How can a small protein grip a surface where strands offer backbone hydrogen bonds, lysines and arginines carry positive charge, and nonpolar side chains lie in between? A DUF669 domain-containing protein from Alicyclobacillus poses this problem for a 78-residue minibinder. All structures and effects on binding described here are computed by a structure prediction model, not measured in a laboratory.

Target sequence: MNLADLDEKYMKVEPARGGRYEPLPDGKYVCRLERAEVRKNKGNDGKHLFLVLVVDEGTMKGRRVYHNRVIADNEKALAWLKNDLLAIGYNDYVSKLESLVGKCVGTRVRVTLKTTTNPGDGKKSQVVYLDPVRGR

Starting binder: DFDPDLAFALPLDGDRYIYVAYDPDTDSITLLYYAPGGDVLSFTFPADADDDFNYDTDDFIDYFLDLIREYERRRRRR

Co-folded model of the target and the binder:
Amino acid sequence: MNLADLDEKYMKVEPARGGRYEPLPDGKYVCRLERAEVRKNKGNDGKHLFLVLVVDEGTMKGRRVYHNRVIADNEKALAWLKNDLLAIGYNDYVSKLESLVGKCVGTRVRVTLKTTTNPGDGKKSQVVYLDPVRGR
Amino acid sequence: DFDPDLAFALPLDGDRYIYVAYDPDTDSITLLYYAPGGDVLSFTFPADADDDFNYDTDDFIDYFLDLIREYERRRRRR
């Protein structure tokens, strides 16, 4: 093989990244809820919602999103907890959540990854939103 | 009331990072970890931690580090 024959392709390829993360691009993904639990926070007596969502269709099928949301006595926090819970099909009292949330496993959930810009330093990162999947 | 010290990537083990994001739509902070196999871990808590009495952001970062350690231990067994 003459290495000069490779130059055109070589200049166009992007370098591979071994052993690092391959981020899930921004977008909307139809996922299946694989696990759902209420877990205790560590280092305090608070609790959080723990969800494992598996992308169930498209080119990213099989990618998992581990979504954790702190449960807090704060109106905005409770509103977003309620949004997450309705997205996974939970519509009952929060006091029953720990015993019943596991029954939501198998529900389809639309997961959005969205890039935001941090106001302090202009760096970009992603946030996670959940919505119900509308019928098929 | 976003804390600028949270707007950074923390190195874990070599070239792995935790990313920190403020979400103005929910007034919350999200911690993100991108695992080598393509999985994403996130941990979201209210930006106003003072309402939770004696919480600070470092406690939630420590929680998220423990969740990552648990995830990596389970992943390595697969």

Edits always name binder residues and are made to the template, the best design so far.

## Design 1

Problem: Binder Asp39, in strand 4, hydrogen-bonds to the backbone of target Arg64 and rests against Arg64 and Tyr66. What does D39E do?

Solution: The edit is computed to be strongly unfavorable. No reliable pose emerges, so new contacts are unknown. The extra methylene may misplace the carboxylate.

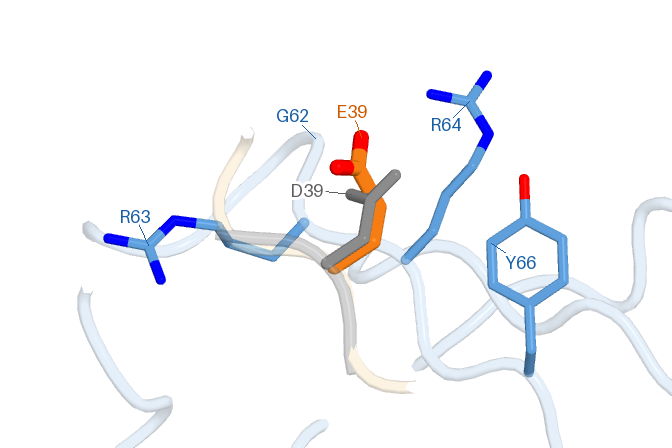
D39E, overlaid on the template's pose near target Arg64 and Tyr66, with the old side chain gray, the new one orange and target residues blue. Throughout, dashed lines are the polar contacts of just the one model drawn; a bond that most other predictions lack is treated as absent in the text.

## Design 2

Problem: Binder Ala7 touches target Asn118, Thr44 pairs its backbone with target Asn68 and Val70, and helical Tyr63 meets target Asn41 and Lys42. How does A7P+T44S+Y63I fare?

Solution: It is computed to be favorable and becomes the template. Pro7 has no lasting contact, Ser44 preserves the pairing, and Ile63 keeps target Asn41. Binder Phe8 gains target Lys123, Lys124 and Ser125, perhaps because proline reshapes its loop, but no edit earns sole credit.

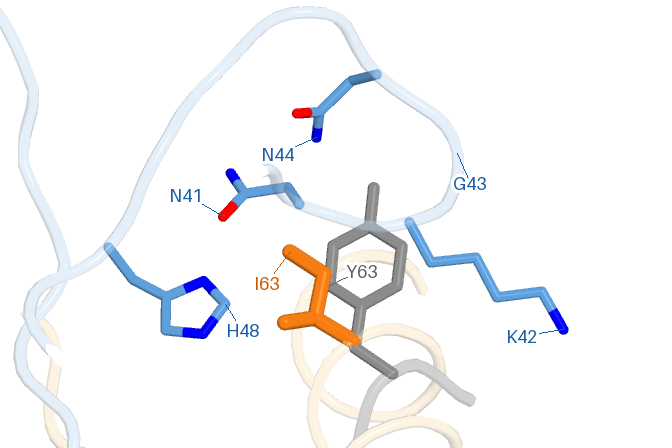
Y63I beside target Asn41, Lys42 and His48.

## Design 3

Problem: Binder Leu32 touches target Gln126, loop Asp48 bonds to target Asn74 and Lys76, and Arg74 faces target Arg35 and Arg39. What follows from L32R+D48I+R74L?

Solution: The combination is computed to be unfavorable. Arg32 hydrogen-bonds to target Gln126 and Leu74 removes a like-charge encounter, but Ile48 trades a hydrogen bond and salt bridge for packing. That loss may outweigh the gains.

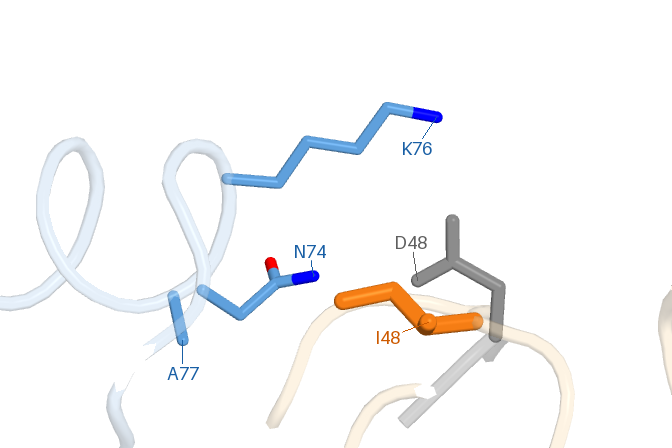
D48I near target Asn74, Lys76 and Ala77.

## Design 4

Problem: Binder Ser28, in strand 3, has no persistent target contact. Does S28I matter?

Solution: This edit is computed to be favorable and is carried forward. Ile28 packs against target Trp80, whose broad ring probably suits a nonpolar neighbor. Binder Asp23 also gains a salt bridge to target Lys114, and Thr26 a hydrogen bond to target Tyr129.

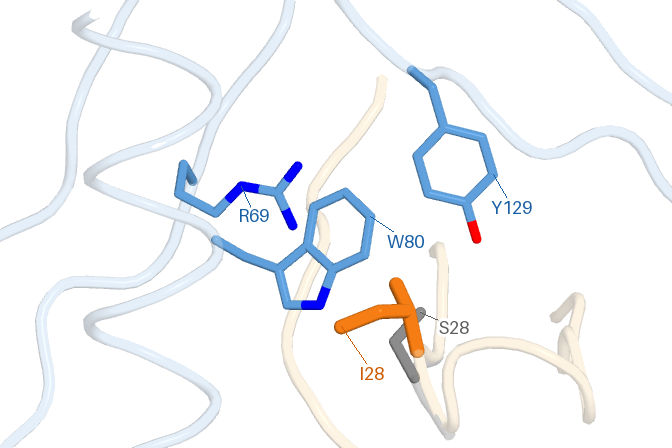
S28I with target Arg69, Trp80 and Tyr129.

## Design 5

Problem: Binder Ala35, also in strand 3, lacks a regular target partner. What comes of A35G?

Solution: The effect is computed to be neutral, so the template stands. Gly35 finds no partner either, suggesting that the methyl group matters little to the interface.

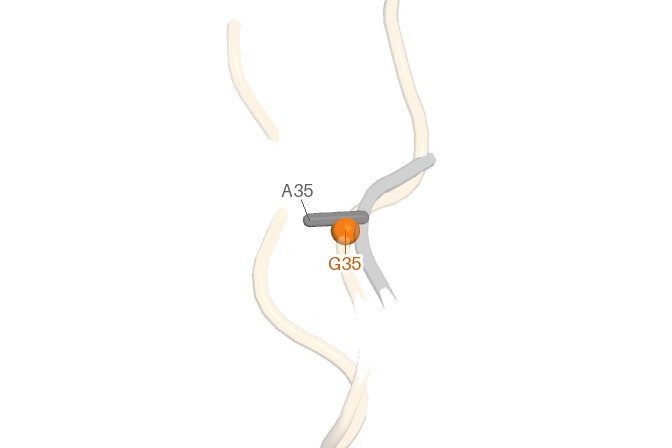
A35G, with no target residue near enough to draw.

## Design 6

Problem: Binder Arg16 has no stable contact, Ala21 touches target Ser125, and Leu41 target Tyr66. Loop Tyr55 hydrogen-bonds to target Asn41 and the Lys47 and Ile71 backbones while covering Val70 and Ala72. What about R16Y+A21S+L41N+Y55K?

Solution: Together they are computed to be unfavorable. Tyr16 remains unengaged, Ser21 hydrogen-bonds to target Ser125, and binder Asn41 retains target Tyr66. Lys55 loses the tyrosine's whole network, plausibly the main cost.

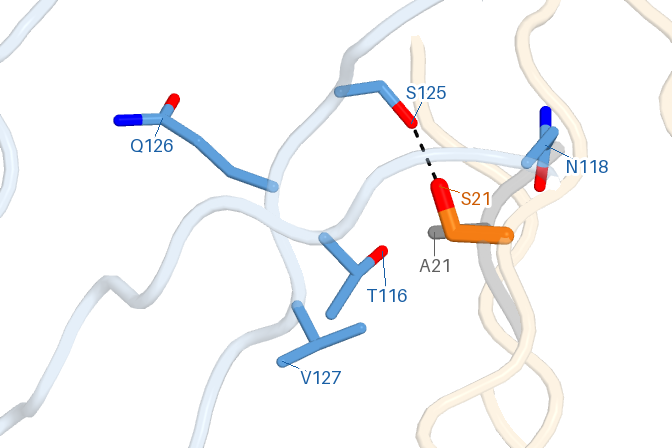
A21S near target Thr116, Asn118 and Ser125.

## Design 7

Problem: Binder Asp23 bonds to target Lys114 and Tyr129, Pro36 grazes target Tyr21, and Val40 touches target Val65 while pairing with the Arg64 and Tyr66 backbones. How does D23M+P36A+V40I compare?

Solution: It is computed to be unfavorable. Met23 lies against target Thr116 and Val127, Ala36 loses contact, and Ile40 stays paired while reaching target Leu24 and Leu113. Losing the aspartate's salt bridge and hydrogen bond is a likely cause.

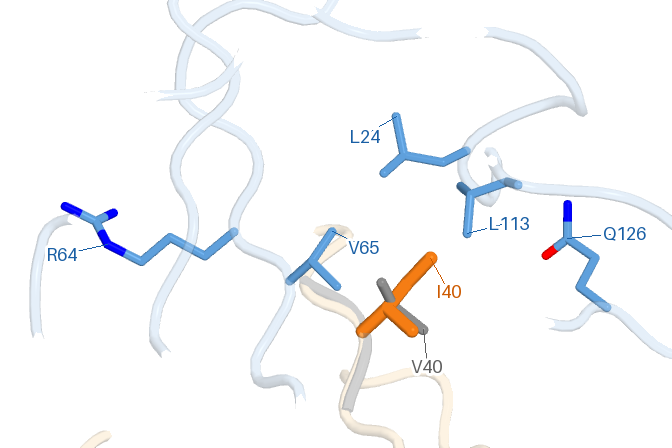
V40I among target Leu24, Val65 and Leu113.

## Design 8

Problem: Binder Gly37, in a loop, only brushes target Tyr21. What does G37I change?

Solution: The edit is computed to be neutral and is not kept. Ile37 also just skims that ring, so its bulk probably buries little surface.

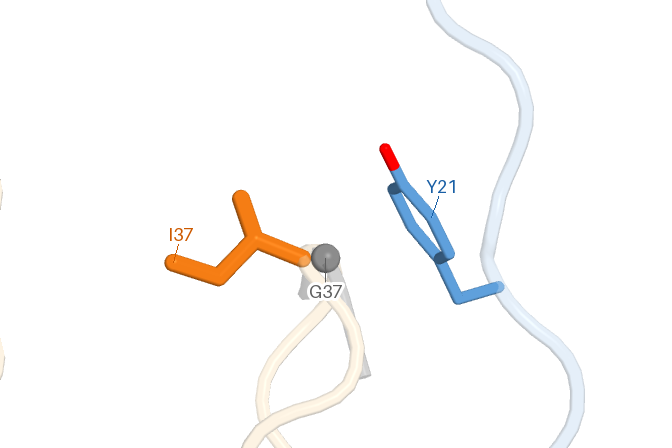
G37I beside target Tyr21.

## Design 9

Problem: Binder Thr26 and Ile28 touch target Trp80, with Thr26 also hydrogen-bonding to target Tyr129. Binder Asp39 bonds to the target's Arg64 backbone, and the binder's Asn54 backbone to target Asn44. What results from T26A+I28F+D39N+N54H?

Solution: The set is computed to be unfavorable. Phe28 spreads across target Arg69, Lys76, Ala77 and Trp80, and Asn39 preserves the aspartate's contacts. However, Ala26 and His54 lose their hydrogen bonds and binder Asp23 its salt bridge, which broader packing may not repay.

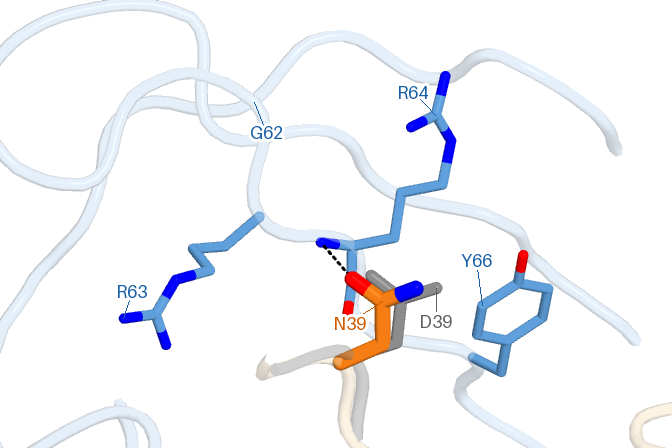
D39N near target Arg63, Arg64 and Tyr66.

## Design 10

Problem: Binder Tyr19 grazes target Ser125. In strand 4, the Gly38 backbone bonds to target Arg63, and Ser44 pairs with target Asn68 and Val70. How does Y19F+G38N+S44D turn out?

Solution: This design is computed to be strongly unfavorable. Phe19 stays peripheral, Asn38 bonds to the target's Glu22 backbone, and Asp44 adds a salt bridge to target Arg69. Binder Tyr22 and Asp23 lose bonds to target Asn118 and Lys114, respectively, hinting at a shifted fit, though the contacts do not explain so large a drop.

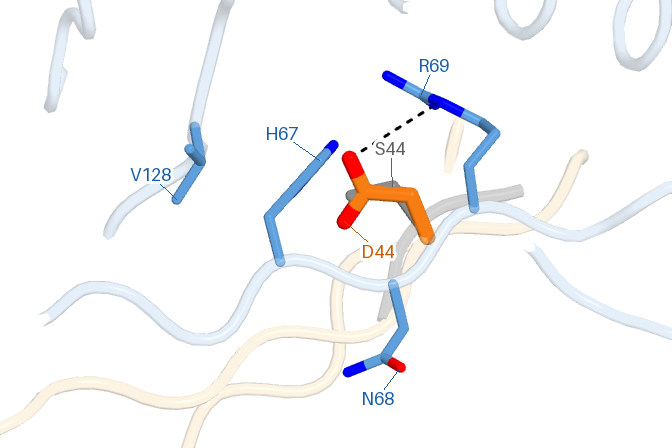
S44D with target His67, Asn68 and Arg69.

## Design 11

Problem: In the present template, Phe8 has no consistent contact, Pro36 brushes target Tyr21, Phe43 covers target Asn68 and Val70, and helical Arg74 sits near target Arg35. What does F8G+P36D+F43L+R74E yield?

Solution: Computed to be favorable, it becomes the template. The Gly8 backbone bonds to target Asp121, Asp36 is unengaged, and Leu43 keeps the phenylalanine's partners. Glu74 turns repulsion into a salt bridge with target Arg35, a plausible contributor that is never tested alone.

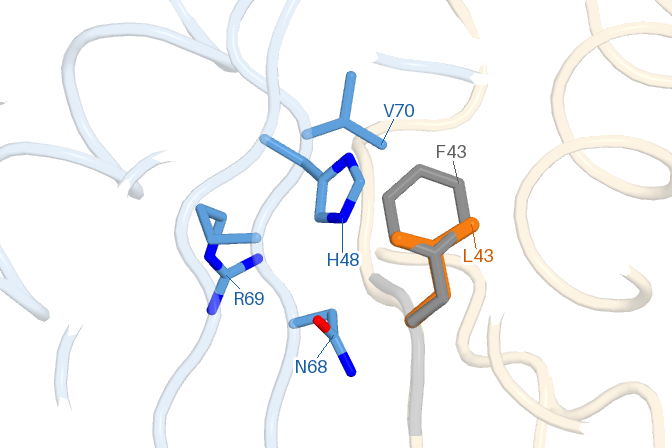
F43L near target His48, Asn68 and Val70.

## Design 12

Problem: Binder Val40 still pairs with target Arg64 and Tyr66 and touches Val65. What does V40I do alone?

Solution: It is computed to be neutral, and valine stays. Ile40 keeps the pairing and exchanges target Val65 for Leu24, apparently an even trade. This points toward the other edits as the cost in design 7.

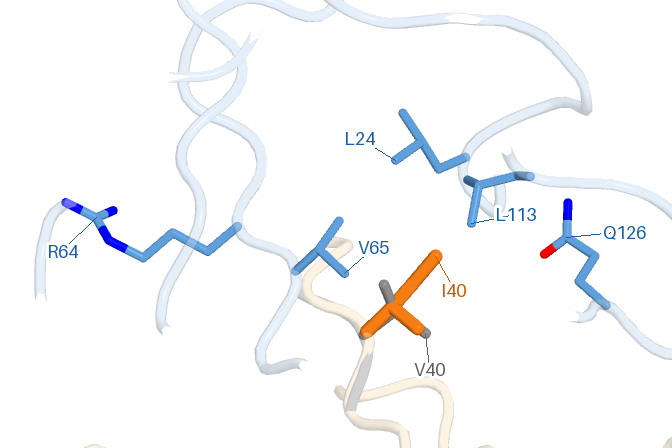
V40I with target Leu24, Arg64 and Val65.

## Design 13

Problem: Binder Thr30, Val40 and Phe60 lie against target Val127, Val65 and Val70, respectively, while Gly37 skims target Tyr21. What happens with T30A+G37N+V40I+F60L?

Solution: The outcome is computed to be neutral, leaving the template unchanged. Ala30, Asn37 and Leu60 make only glancing contacts, and Ile40 reaches target Leu24. New backbone pairing between binder Asp36 and target Tyr21 may offset the thinner packing.

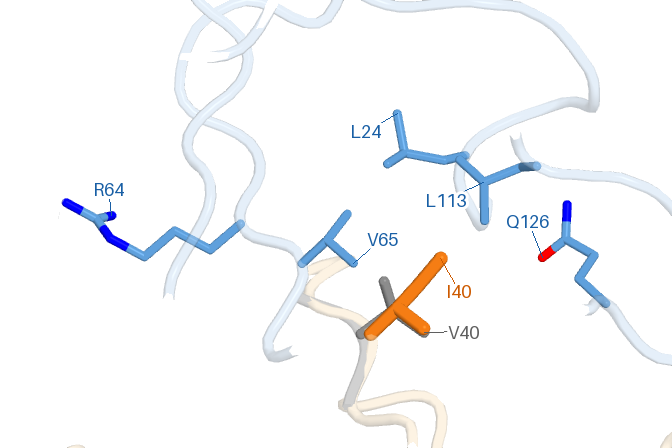
V40I near target Leu24, Val65 and Gln126.

## Design 14

Problem: Binder Asp15 has no regular partner, while Leu43, Phe45 and Tyr55 surround target Val70, with Tyr55 also making its hydrogen bonds. Where does D15E+L43K+F45A+Y55W lead?

Solution: These edits are computed to be unfavorable. Glu15 stays unengaged and Ala45 still touches target Val70, but Lys43 keeps only target Asn68, and Trp55 loses the tyrosine's contacts. As in design 6, replacing Tyr55 is suspect, although reduced nonpolar cover could also matter.

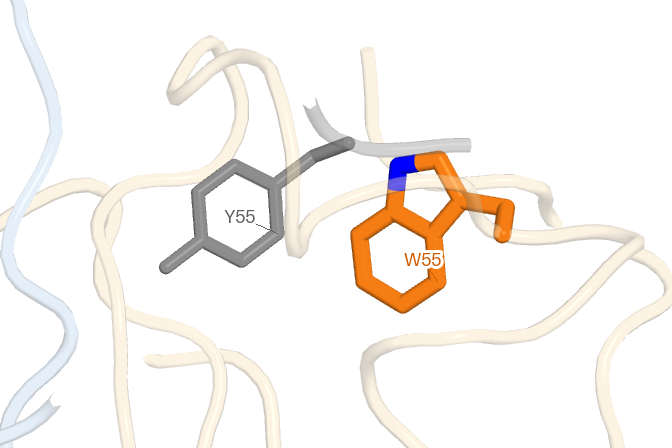
Y55W, with the old binder overlaid on the new pose and no target residue within drawing range.

## Design 15

Problem: Binder Ala21 and Leu32 touch target Ser125 and Gln126, respectively, Asp23 bonds to target Lys114 and Tyr129, and Asp51 grazes target Asn74. How does A21R+D23N+L32I+D51E perform?

Solution: The result is computed to be strongly unfavorable, with no trustworthy pose from which to read contacts. Arginine may crowd the alanine's space and asparagine cannot form a salt bridge, but neither effect is isolated.

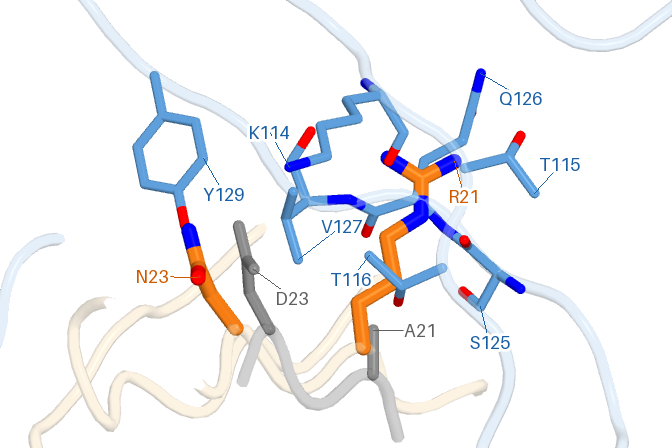
D23N and A21R, overlaid on the template's pose near target Lys114, Ser125 and Tyr129.

## Design 16

Problem: Binder Leu67, in the helix, rests against target His48 and Asn68. What is the effect of L67I?

Solution: The swap is computed to be neutral and is not adopted. Ile67 meets the same residues, suggesting that either branching pattern fits.

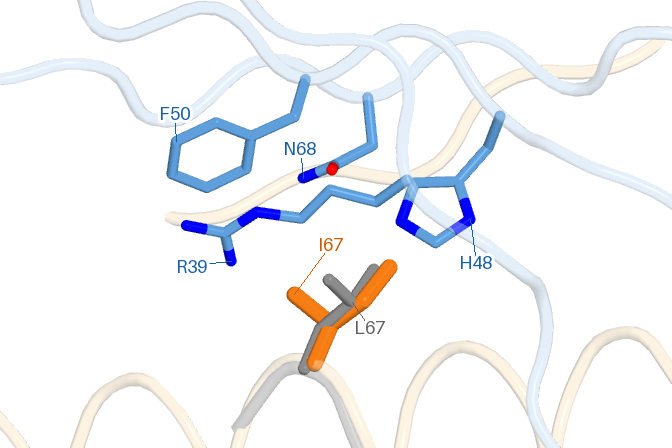
L67I beside target His48, Phe50 and Asn68.

## What the target wants

Design 11 is the best overall, computed to be far more favorable than the start. It carries A7P+F8G+S28I+P36D+F43L+T44S+Y63I+R74E.

Final binder: DFDPDLPGALPLDGDRYIYVAYDPDTDIITLLYYADGGDVLSLSFPADADDDFNYDTDDFIDIFLDLIREYERERRRR

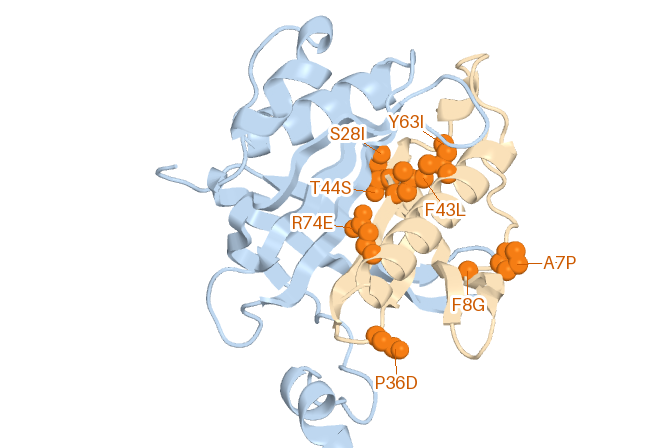
The final complex, with the target pale blue, the binder pale orange and side chains changed from the start as orange spheres.

The predictions favor a binder whose strand 4 pairs, through positions 40, 42 and 44, with the target backbone from Arg64 to Val70. Nonpolar binder residues at 43, 45 and 60 cover target Val70, where Tyr55 combines packing with nearby hydrogen bonds. Binder Ile28, against target Trp80, is the only gain traced to a single edit. Acidic side chains at binder positions 23 and 74 appear well matched to target Lys114 and Arg35.

Isoleucine is tolerated at binder positions 37, 40 and 67 without predicted benefit. The predictions argue against lengthening Asp39 to glutamate and, less directly, against replacing Asp23, Asp48 or Tyr55 or crowding Ala21. They favor adding contacts while preserving this polar network, since even a new salt bridge can accompany a large loss in predicted binding.